Target: thioesterase superfamily protein from Alphaproteobacteria

Target sequence: MTLDEANEVLRERFAPWIQDLRLAIEAIHDGRVRMRLPNSPHIARTGGMICGQALMATADTAMVFAVASRFGGFREMATVTQNTSFLRAARAGDLIAEIRILKAGRTLVFGEATMTVEGEDEPAAHATMTYAIAPAKA

Starting binder sequence: NEKEERIKRLLKEFFELLDELEEFFEKNPDNEKVQRMYRTAVNLEEVMEKLADEGGSSVSEEEMEYAIDAMEEIVDFFKEYLEELKAQQ

Folding the sequences together gives this model.
């Protein structure tokens, strides 16, 4: 899956409110995704802090593409759990989500997202994620 | 009955691995890789408990076997991840 193909799917195939986040994939390869969430007024709280819902949606959306890049195409999948820890306020910049698959099993995929405001060294949030994937003949 | 016993053994094995990680975390509480692994393990615990509940209450052999297979995948993943962490020390 090329970067352009992935971004076209992101713009066209997700719910309108996800499209309104204006997410952009900046790198995608073999279970790793770098995704940008622009910091804009409609997802910002007081002081330009990005709301937690946008961070969670970014991680969940990026994981779909991480899975697709690992398996060579989109797979039918369902979120089993996402646990997001909010470590620092995300202000004054775009959020960069770095997603990686930790393990791709037969029925479960385990991943994580490290979310950092561009230009900062310390993550604003970290998510751990488990997804169920459809078996080939289920 | 045999499948219920497998579920109990998988839970026991999982919590033994979690105990091992907790000891490692106590010695390295500020290490970022250890913190990420600990958060991952908390997530895995939630999934293990959900699968054990679903498997134990399942009315079909197929659903119970799915839960057991998924639990085995979690235990295998946790073992591998914990070994990677130990190797970096």
């Amino acid at each position: 899956m090329t970067l352009d193909e992935a971004n076209e799917v992101l713009r066209e195939r997700f719910a309108p409110w996800i499209q309104d986040l204006r997410l952009a994939i900046e790198a995608i390869h073999d279970g790793r995704v770098r995704m940008r969430l622009p910091n804009s007024p409609h997802i910002a709280r007081t002081g330009g802090m990005i709301c937690g819902q946008a961070l969670m949606a970014t991680a969940d959306t990026a994981m779909v593409f991480a899975v697709a890049s690992r398996f060579g195409g989109f797979r039918e999948m369902a979120t089993v759990t996402q646990n997001t820890s909010f470590l620092r306020a995300a202000r004054a910049g775009d959020l960069i989500a770095e997603i990686r698959i930790l393990k791709a099993g037969r029925t479960l995929v385990f991943g994580e997202a490290t979310m950092t405001v561009e230009g900062e060294d310390e993550p604003a949030a970290h998510a751990t994620m488990t997804y169920a994937i459809a078996p080939a003949k289920a | 009955n045999e499948k219920e016993e497998r579920i109990k053994r998988l839970l026991k094995e999982f919590f033994e691995l979690l105990d091992e990680l907790e000891e490692f975390f106590e010695k390295n509480p500020d290490n970022e890789k250890v913190q990420r692994m600990y958060r991952t393990a908390v997530n895995l615990e939630e999934v293990m408990e959900k699968l054990a509940d679903e498997g134990g209450s399942s009315v079909s052999e197929e659903e119970m076997e799915y839960a057991i297979d998924a639990m085995e995948e979690i235990v295998d993943f946790f073992k591998e991840y914990l070994e990677e962490l130990k190797a970096q020390q």

All structures and binding outcomes described here are computed predictions, not measurements.

## Design 1: R39I+N43L+E73P

Relative to the starting design, R39I+N43L+E73P greatly weakens the predicted association with the target. On binder helix 2, Arg39 originally hydrogen-bonds to target His126, and Asn43 to target Thr81, Asn83 and Thr130. On helix 3, Glu73 bonds to the backbone of the target loop at Arg106, Thr107 and Leu108. The variant has no reliable docked position. None of the new side chains can make those bonds, and proline may also distort the helix, but their effects cannot be separated.

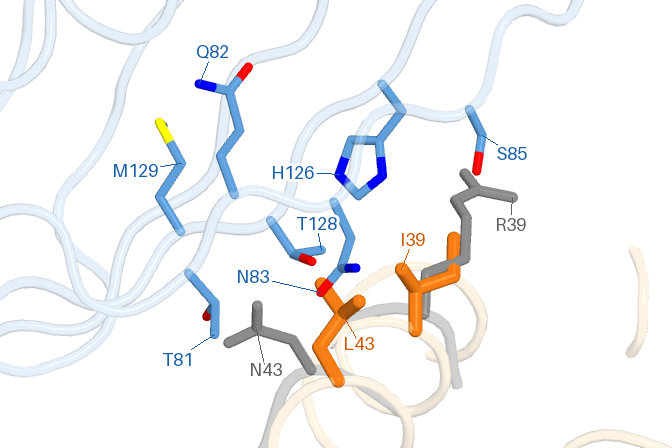
N43L and R39I laid onto the earlier pose near target Thr81, Asn83 and His126, with old side chains in gray, new ones in orange and target residues in blue. The close-ups each come from a single predicted structure, whose polar contacts are dashed; the text follows the consensus of the predictions, so the two can differ.

## Design 2: E73D

With E73D, the binder outperforms the starting design in predicted binding, and this becomes the working design. Like glutamate, Asp73 hydrogen-bonds to the backbone of target Arg106, Thr107 and Leu108, and also to the Thr107 side chain. It still rests against Gly105 and Arg106, but now leans on Leu108 instead of Thr107.

Backbone NH groups in a loop are good partners for a carboxylate, and the shorter aspartate plausibly meets them with less flexibility to lose. Helix 2 adjusts too: binder Thr40 gains a bond to target Thr128, while Arg39 leaves target His126 and Asn43 loses its bond to target Thr81.

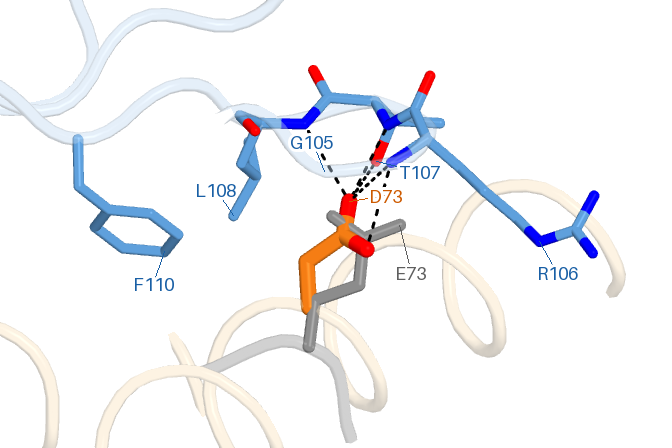
E73D beside target Gly105, Arg106, Thr107, Leu108 and Phe110.

## Design 3: R36E+F77Y+E80Y

Predicted binding goes down with R36E+F77Y+E80Y. On helix 2, Glu36 keeps arginine's contact with target His126, adds a hydrogen bond to it and reaches Thr128. On helix 3, Tyr77 lies against target Leu102, Lys103 and Phe110, as phenylalanine does. Tyr80, however, gives up glutamate's salt bridge to target Lys103 and only grazes Leu102. That lost charge pair or the charge reversal at position 36 could be responsible.

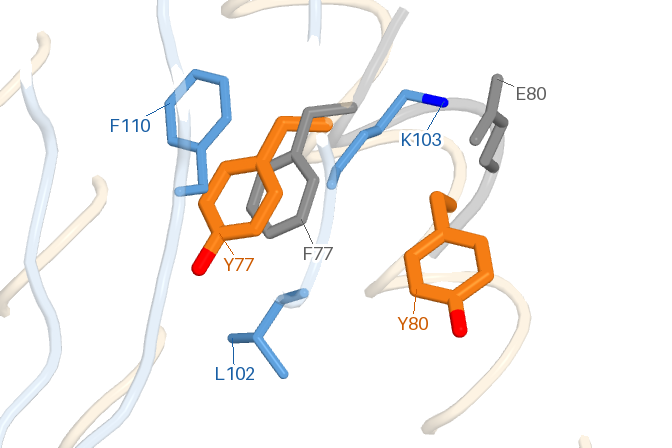
F77Y and E80Y with target Leu102, Lys103 and Phe110.

## Design 4: D73L

For the D73L variant, the interface is predicted to bind far worse. Leu73 touches target Lys103, Ala104, Gly105 and Leu108, but all of aspartate's hydrogen bonds to the loop disappear. The two side chains are similar in size and branching, so the likely problem is chemical: a hydrocarbon leaves the loop's NH groups without a partner.

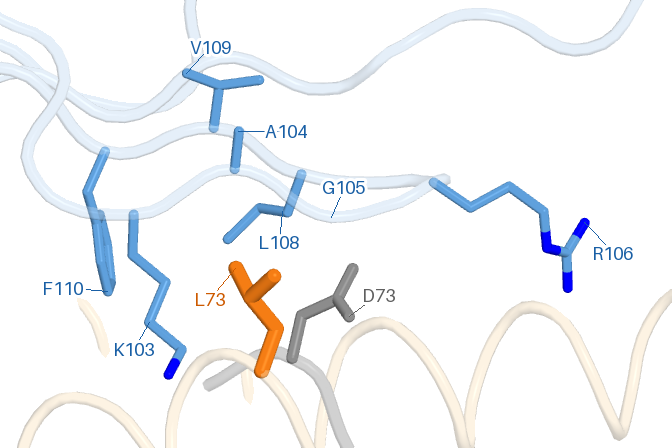
D73L near target Lys103, Ala104, Gly105, Arg106 and Leu108.

## Design 5: D69V+F77Y

Under D69V+F77Y, the predicted affinity hardly moves, and the working design is kept. On helix 3, Val69 retains aspartate's contact with target Arg106 and adds Thr107. Tyr77 again preserves the ring's contacts with target Leu102, Lys103 and Phe110. Unless the two effects cancel, both substitutions are tolerated, which suggests that the loss in design 3 comes from R36E or E80Y.

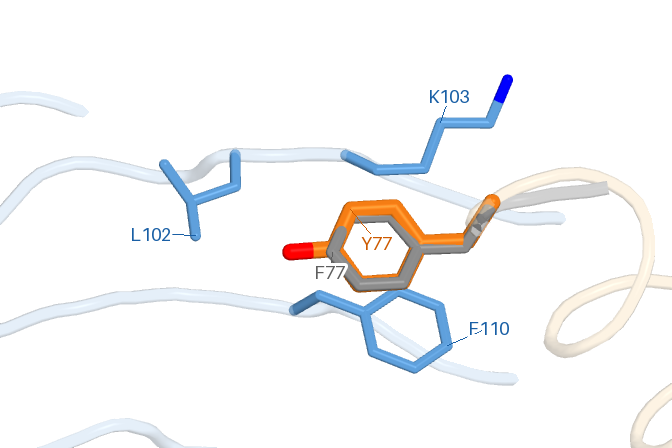
F77Y against target Leu102, Lys103 and Phe110.

## Design 6: D73V+F77M

The D73V+F77M variant is predicted to be a much worse binder than the working design. Valine cannot reproduce the bonds from Asp73 to the target loop, and methionine removes the ring that rests on target Leu102, Lys103 and Phe110. No dependable arrangement of the complex emerges. Given D73L, losing the carboxylate may be enough to explain this, though methionine could contribute.

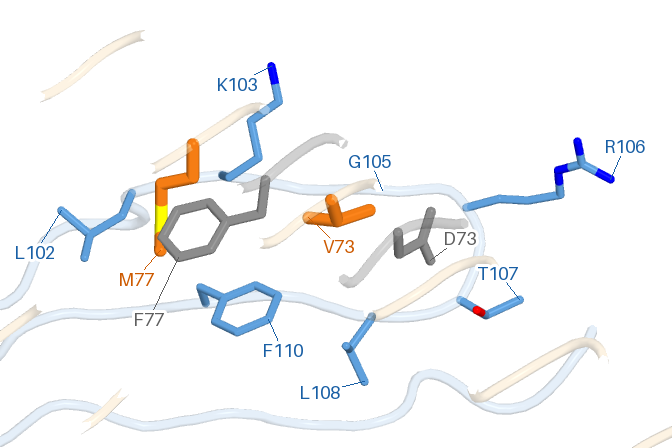
D73V and F77M with target Leu102, Lys103, Phe110 and the stretch from Gly105 to Leu108.

## Design 7: V47W+F77M

Relative to the working design, V47W+F77M weakens the predicted association. Trp47, on helix 2, keeps valine's contact with target Val80 and extends to Leu108. Met77 still meets target Lys103 and Phe110 but not Leu102, and binder Ile74 comes away from Phe110. A flexible methionine may cover this patch less well than a flat ring, or the bulky tryptophan may shift the helices.

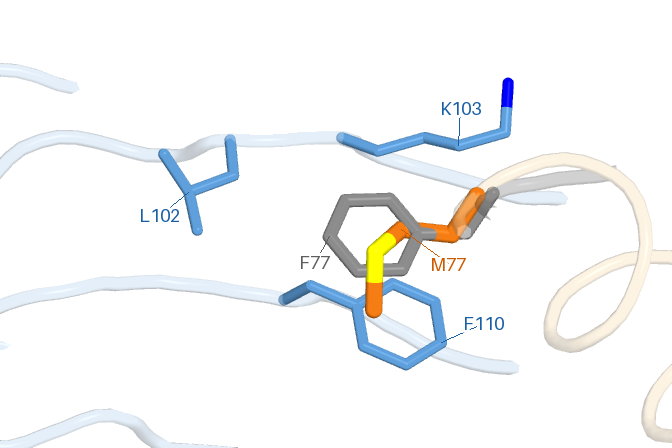
F77M next to target Leu102, Lys103 and Phe110.

## Design 8: L44Y+Y66L+A70H

Carrying L44Y+Y66L+A70H, the binder is predicted to underperform the working design. On helix 2, Leu44 rests on target Thr130, whereas Tyr44 hydrogen-bonds to it and lies against Thr81. On helix 3, Leu66 keeps tyrosine's contact with target Thr107. His70 stays on target Leu108 and bonds to Thr107, where alanine makes a backbone hydrogen bond. Binder Lys33 also ends up near the like-charged target Arg100, but the contacts do not clearly explain the decline.

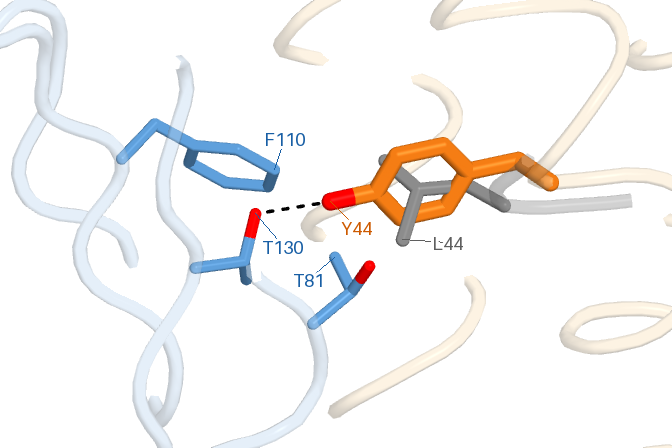
L44Y among target Thr81, Phe110 and Thr130.

## Design 9: L44D+D73N

Predicted binding drops sharply with L44D+D73N, and the binder cannot be placed on the target with confidence. Asp44 puts a charge where leucine makes a nonpolar contact with target Thr130. Asn73 keeps aspartate's shape but loses its charge, and one oxygen that could accept bonds from the target loop becomes a donor NH2. Either change could be costly.

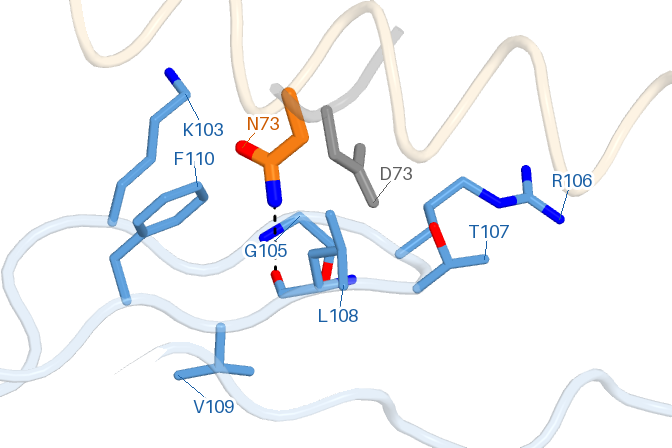
D73N beside target Lys103, Gly105, Arg106, Thr107 and Leu108.

## Design 10: D73Q

The interface of the D73Q variant is expected to bind worse. Gln73 reproduces aspartate's contacts, including the hydrogen bonds to the backbone of target Arg106, Thr107 and Leu108. The difference therefore probably lies in the quality of those bonds, since a neutral amide is a weaker acceptor than a carboxylate and the longer chain is more mobile. The loss is milder than with leucine, which makes no such bonds.

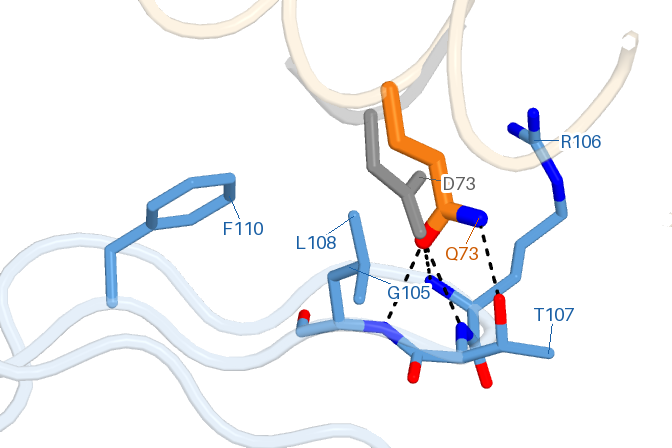
D73Q with target Gly105, Arg106, Thr107, Leu108 and Phe110.

## Design 11: F77Q

Under F77Q, the computed affinity moves steeply downward. Phe77 covers target Leu102, Lys103 and Phe110, whereas the glutamine variant finds no convincing binding position. This single substitution shows how much the prediction depends on position 77. The patch appears to need a large hydrophobic surface, which tyrosine preserves, methionine partly supplies and a polar amide lacks.

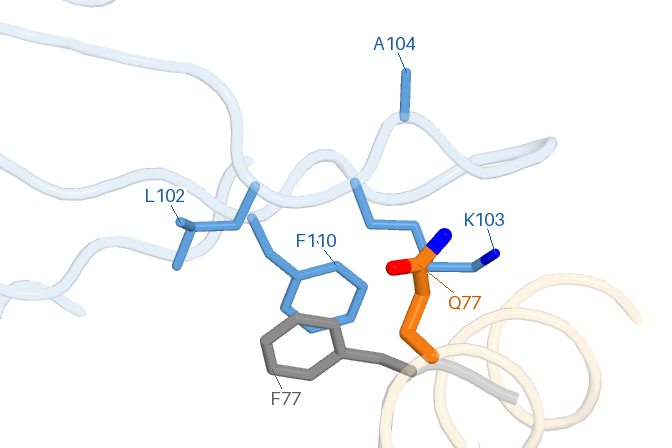
F77Q laid onto the earlier pose, near target Leu102, Lys103, Ala104 and Phe110.

## Design 12: A70Y

The A70Y variant is predicted to be about as good a binder as the working design, and is not carried forward. Tyr70 stays against target Leu108 but lacks alanine's backbone hydrogen bond to Thr107. Elsewhere, binder Glu32 and Met37 gain contacts with target Leu87 and Thr128 respectively, and binder Thr40 switches its bond from Thr128 to Asn83. Binder Val47 and Ile74 lose target Val80 and Phe110. The larger ring seems to be accommodated by a rearrangement whose gains and losses balance.

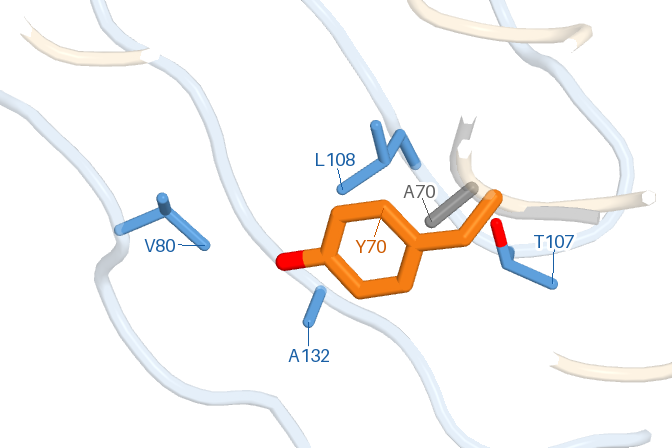
A70Y near target Val80, Thr107, Leu108 and Ala132.

## Design 13: K33R+T40Y+L44F

Relative to the working design, K33R+T40Y+L44F greatly strengthens the predicted association, and the variant becomes the new working design. All three substitutions lie on helix 2. Thr40 offers only a hydrogen bond to target Thr128, while Tyr40 lies across Phe110 and Thr128 and bonds to Thr130 and the backbone of Met129. Phe44 keeps leucine's contact with target Thr130 and adds Phe110. Neither lysine nor arginine at position 33 makes a lasting contact here.

Tyrosine suits these target strands because its ring can cover nonpolar surface while its hydroxyl reaches polar groups. It is a plausible source of the gain, although no variant tests it alone.

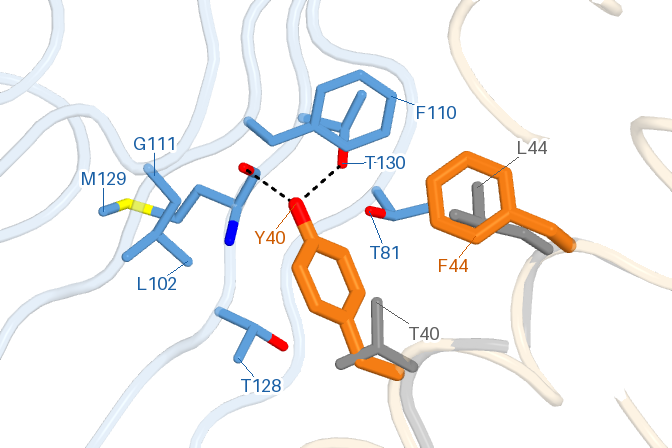
T40Y and L44F against target Phe110, Thr128, Met129 and Thr130.

## Design 14: R36Y+D73H+I74L

With R36Y+D73H+I74L, the binder falls far short of the working design in predicted binding. The substitutions replace Arg36 on target His126, Asp73 at the target loop, and Ile74 on target Leu108 and Phe110. The resulting complex is too uncertain for new contacts to be read. Replacing the carboxylate with a bulky, largely neutral histidine fits the earlier losses at position 73, but the other two changes may matter as well.

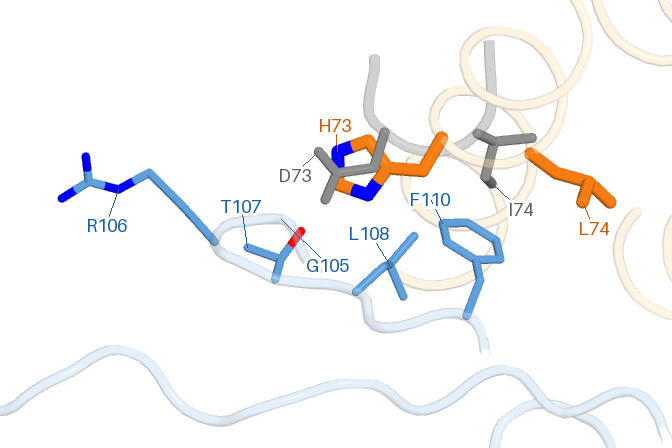
D73H and I74L beside target Gly105, Arg106, Thr107, Leu108 and Phe110.

## Design 15: R36I

Predicted binding goes down markedly with R36I. Ile36 touches target His126 just as arginine does, so the direct contact does not account for the result. Binder Arg33 gains a salt bridge to target Glu112, and binder Arg39 bonds to target Asn83 and Ser85. However, binder Tyr40 loses its bond to target Thr130, and Asp73 loses contact with Phe110. Arginine's length or its positive charge near Glu112, with which it pairs in the starting design, may help seat helix 2.

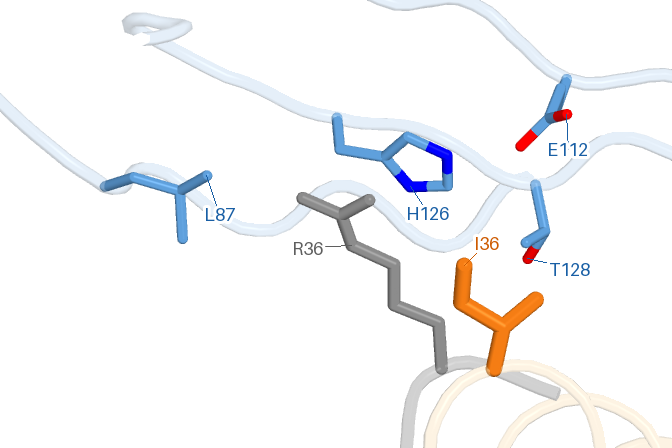
R36I near target Leu87, Glu112, His126 and Thr128.

## Design 16: N43S+F44L

For the N43S+F44L variant, the interface is predicted to bind better, and both substitutions are kept. Asn43 by now only brushes target Thr81 and Asn83, whereas the shorter Ser43 hydrogen-bonds to Asn83. Leu44, the starting residue, holds on to target Phe110 but gives up Thr130. Binder Asp73 loses its bond to the target Thr107 side chain while keeping those to the backbone. Smaller side chains may let helix 2 settle more comfortably alongside Tyr40, though neither substitution can be credited alone.

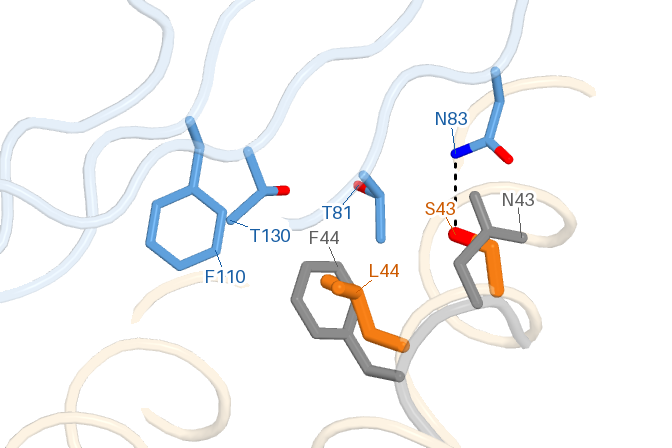
F44L and N43S with target Thr81, Asn83, Phe110 and Thr130.

## What the predictions favor

Design 16 is the best overall, with a confidently modelled interface and much better predicted binding than the start. Its net substitutions are K33R+T40Y+N43S+E73D.

Final binder sequence: NEKEERIKRLLKEFFELLDELEEFFEKNPDNERVQRMYRYAVSLEEVMEKLADEGGSSVSEEEMEYAIDAMEDIVDFFKEYLEELKAQQ

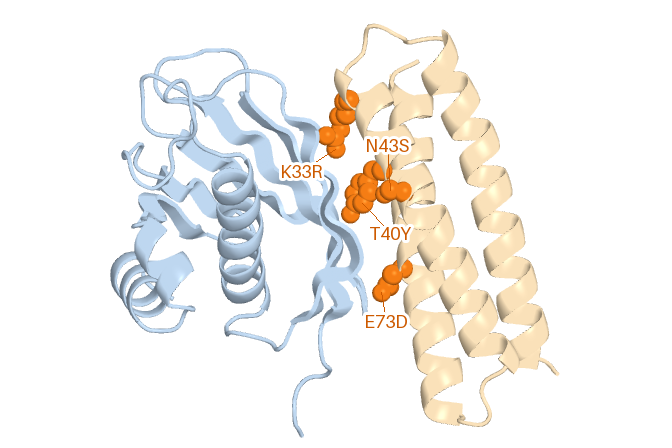
The whole final complex, with the target in pale blue, the binder in pale orange and side chains that differ from the start as orange spheres.

On helix 3, the predictions favor a short carboxylate at binder position 73, facing the backbone of target Arg106, Thr107 and Leu108. They also favor an aromatic ring at 77, over target Leu102, Lys103 and Phe110. Binder Ile74 extends the hydrophobic contact to target Leu108 and Phe110, while binder Asp69 and Glu80 form salt bridges to target Arg106 and Lys103. Position 69 appears tolerant, and tyrosine at 70 offers no advantage over alanine.

On helix 2, the favored combination is Tyr40 across target Phe110 and Thr128, a small polar Ser43 bonding to target Asn83, and a hydrophobic Leu44 on target Phe110. Binder Val47 touches target Val80, and Arg36 is preferred beside target His126. Binder Arg33 pairs with target Glu112 in the final model, but also sits near the like-charged Arg100 and has no isolated benefit.

The clearest things to avoid are a neutral or hydrophobic residue at 73, a polar amide at 77 and isoleucine at 36. Designs with a charge at 44, tryptophan at 47 or tyrosine at 80 also fare worse in the predictions, though these appear only alongside other substitutions.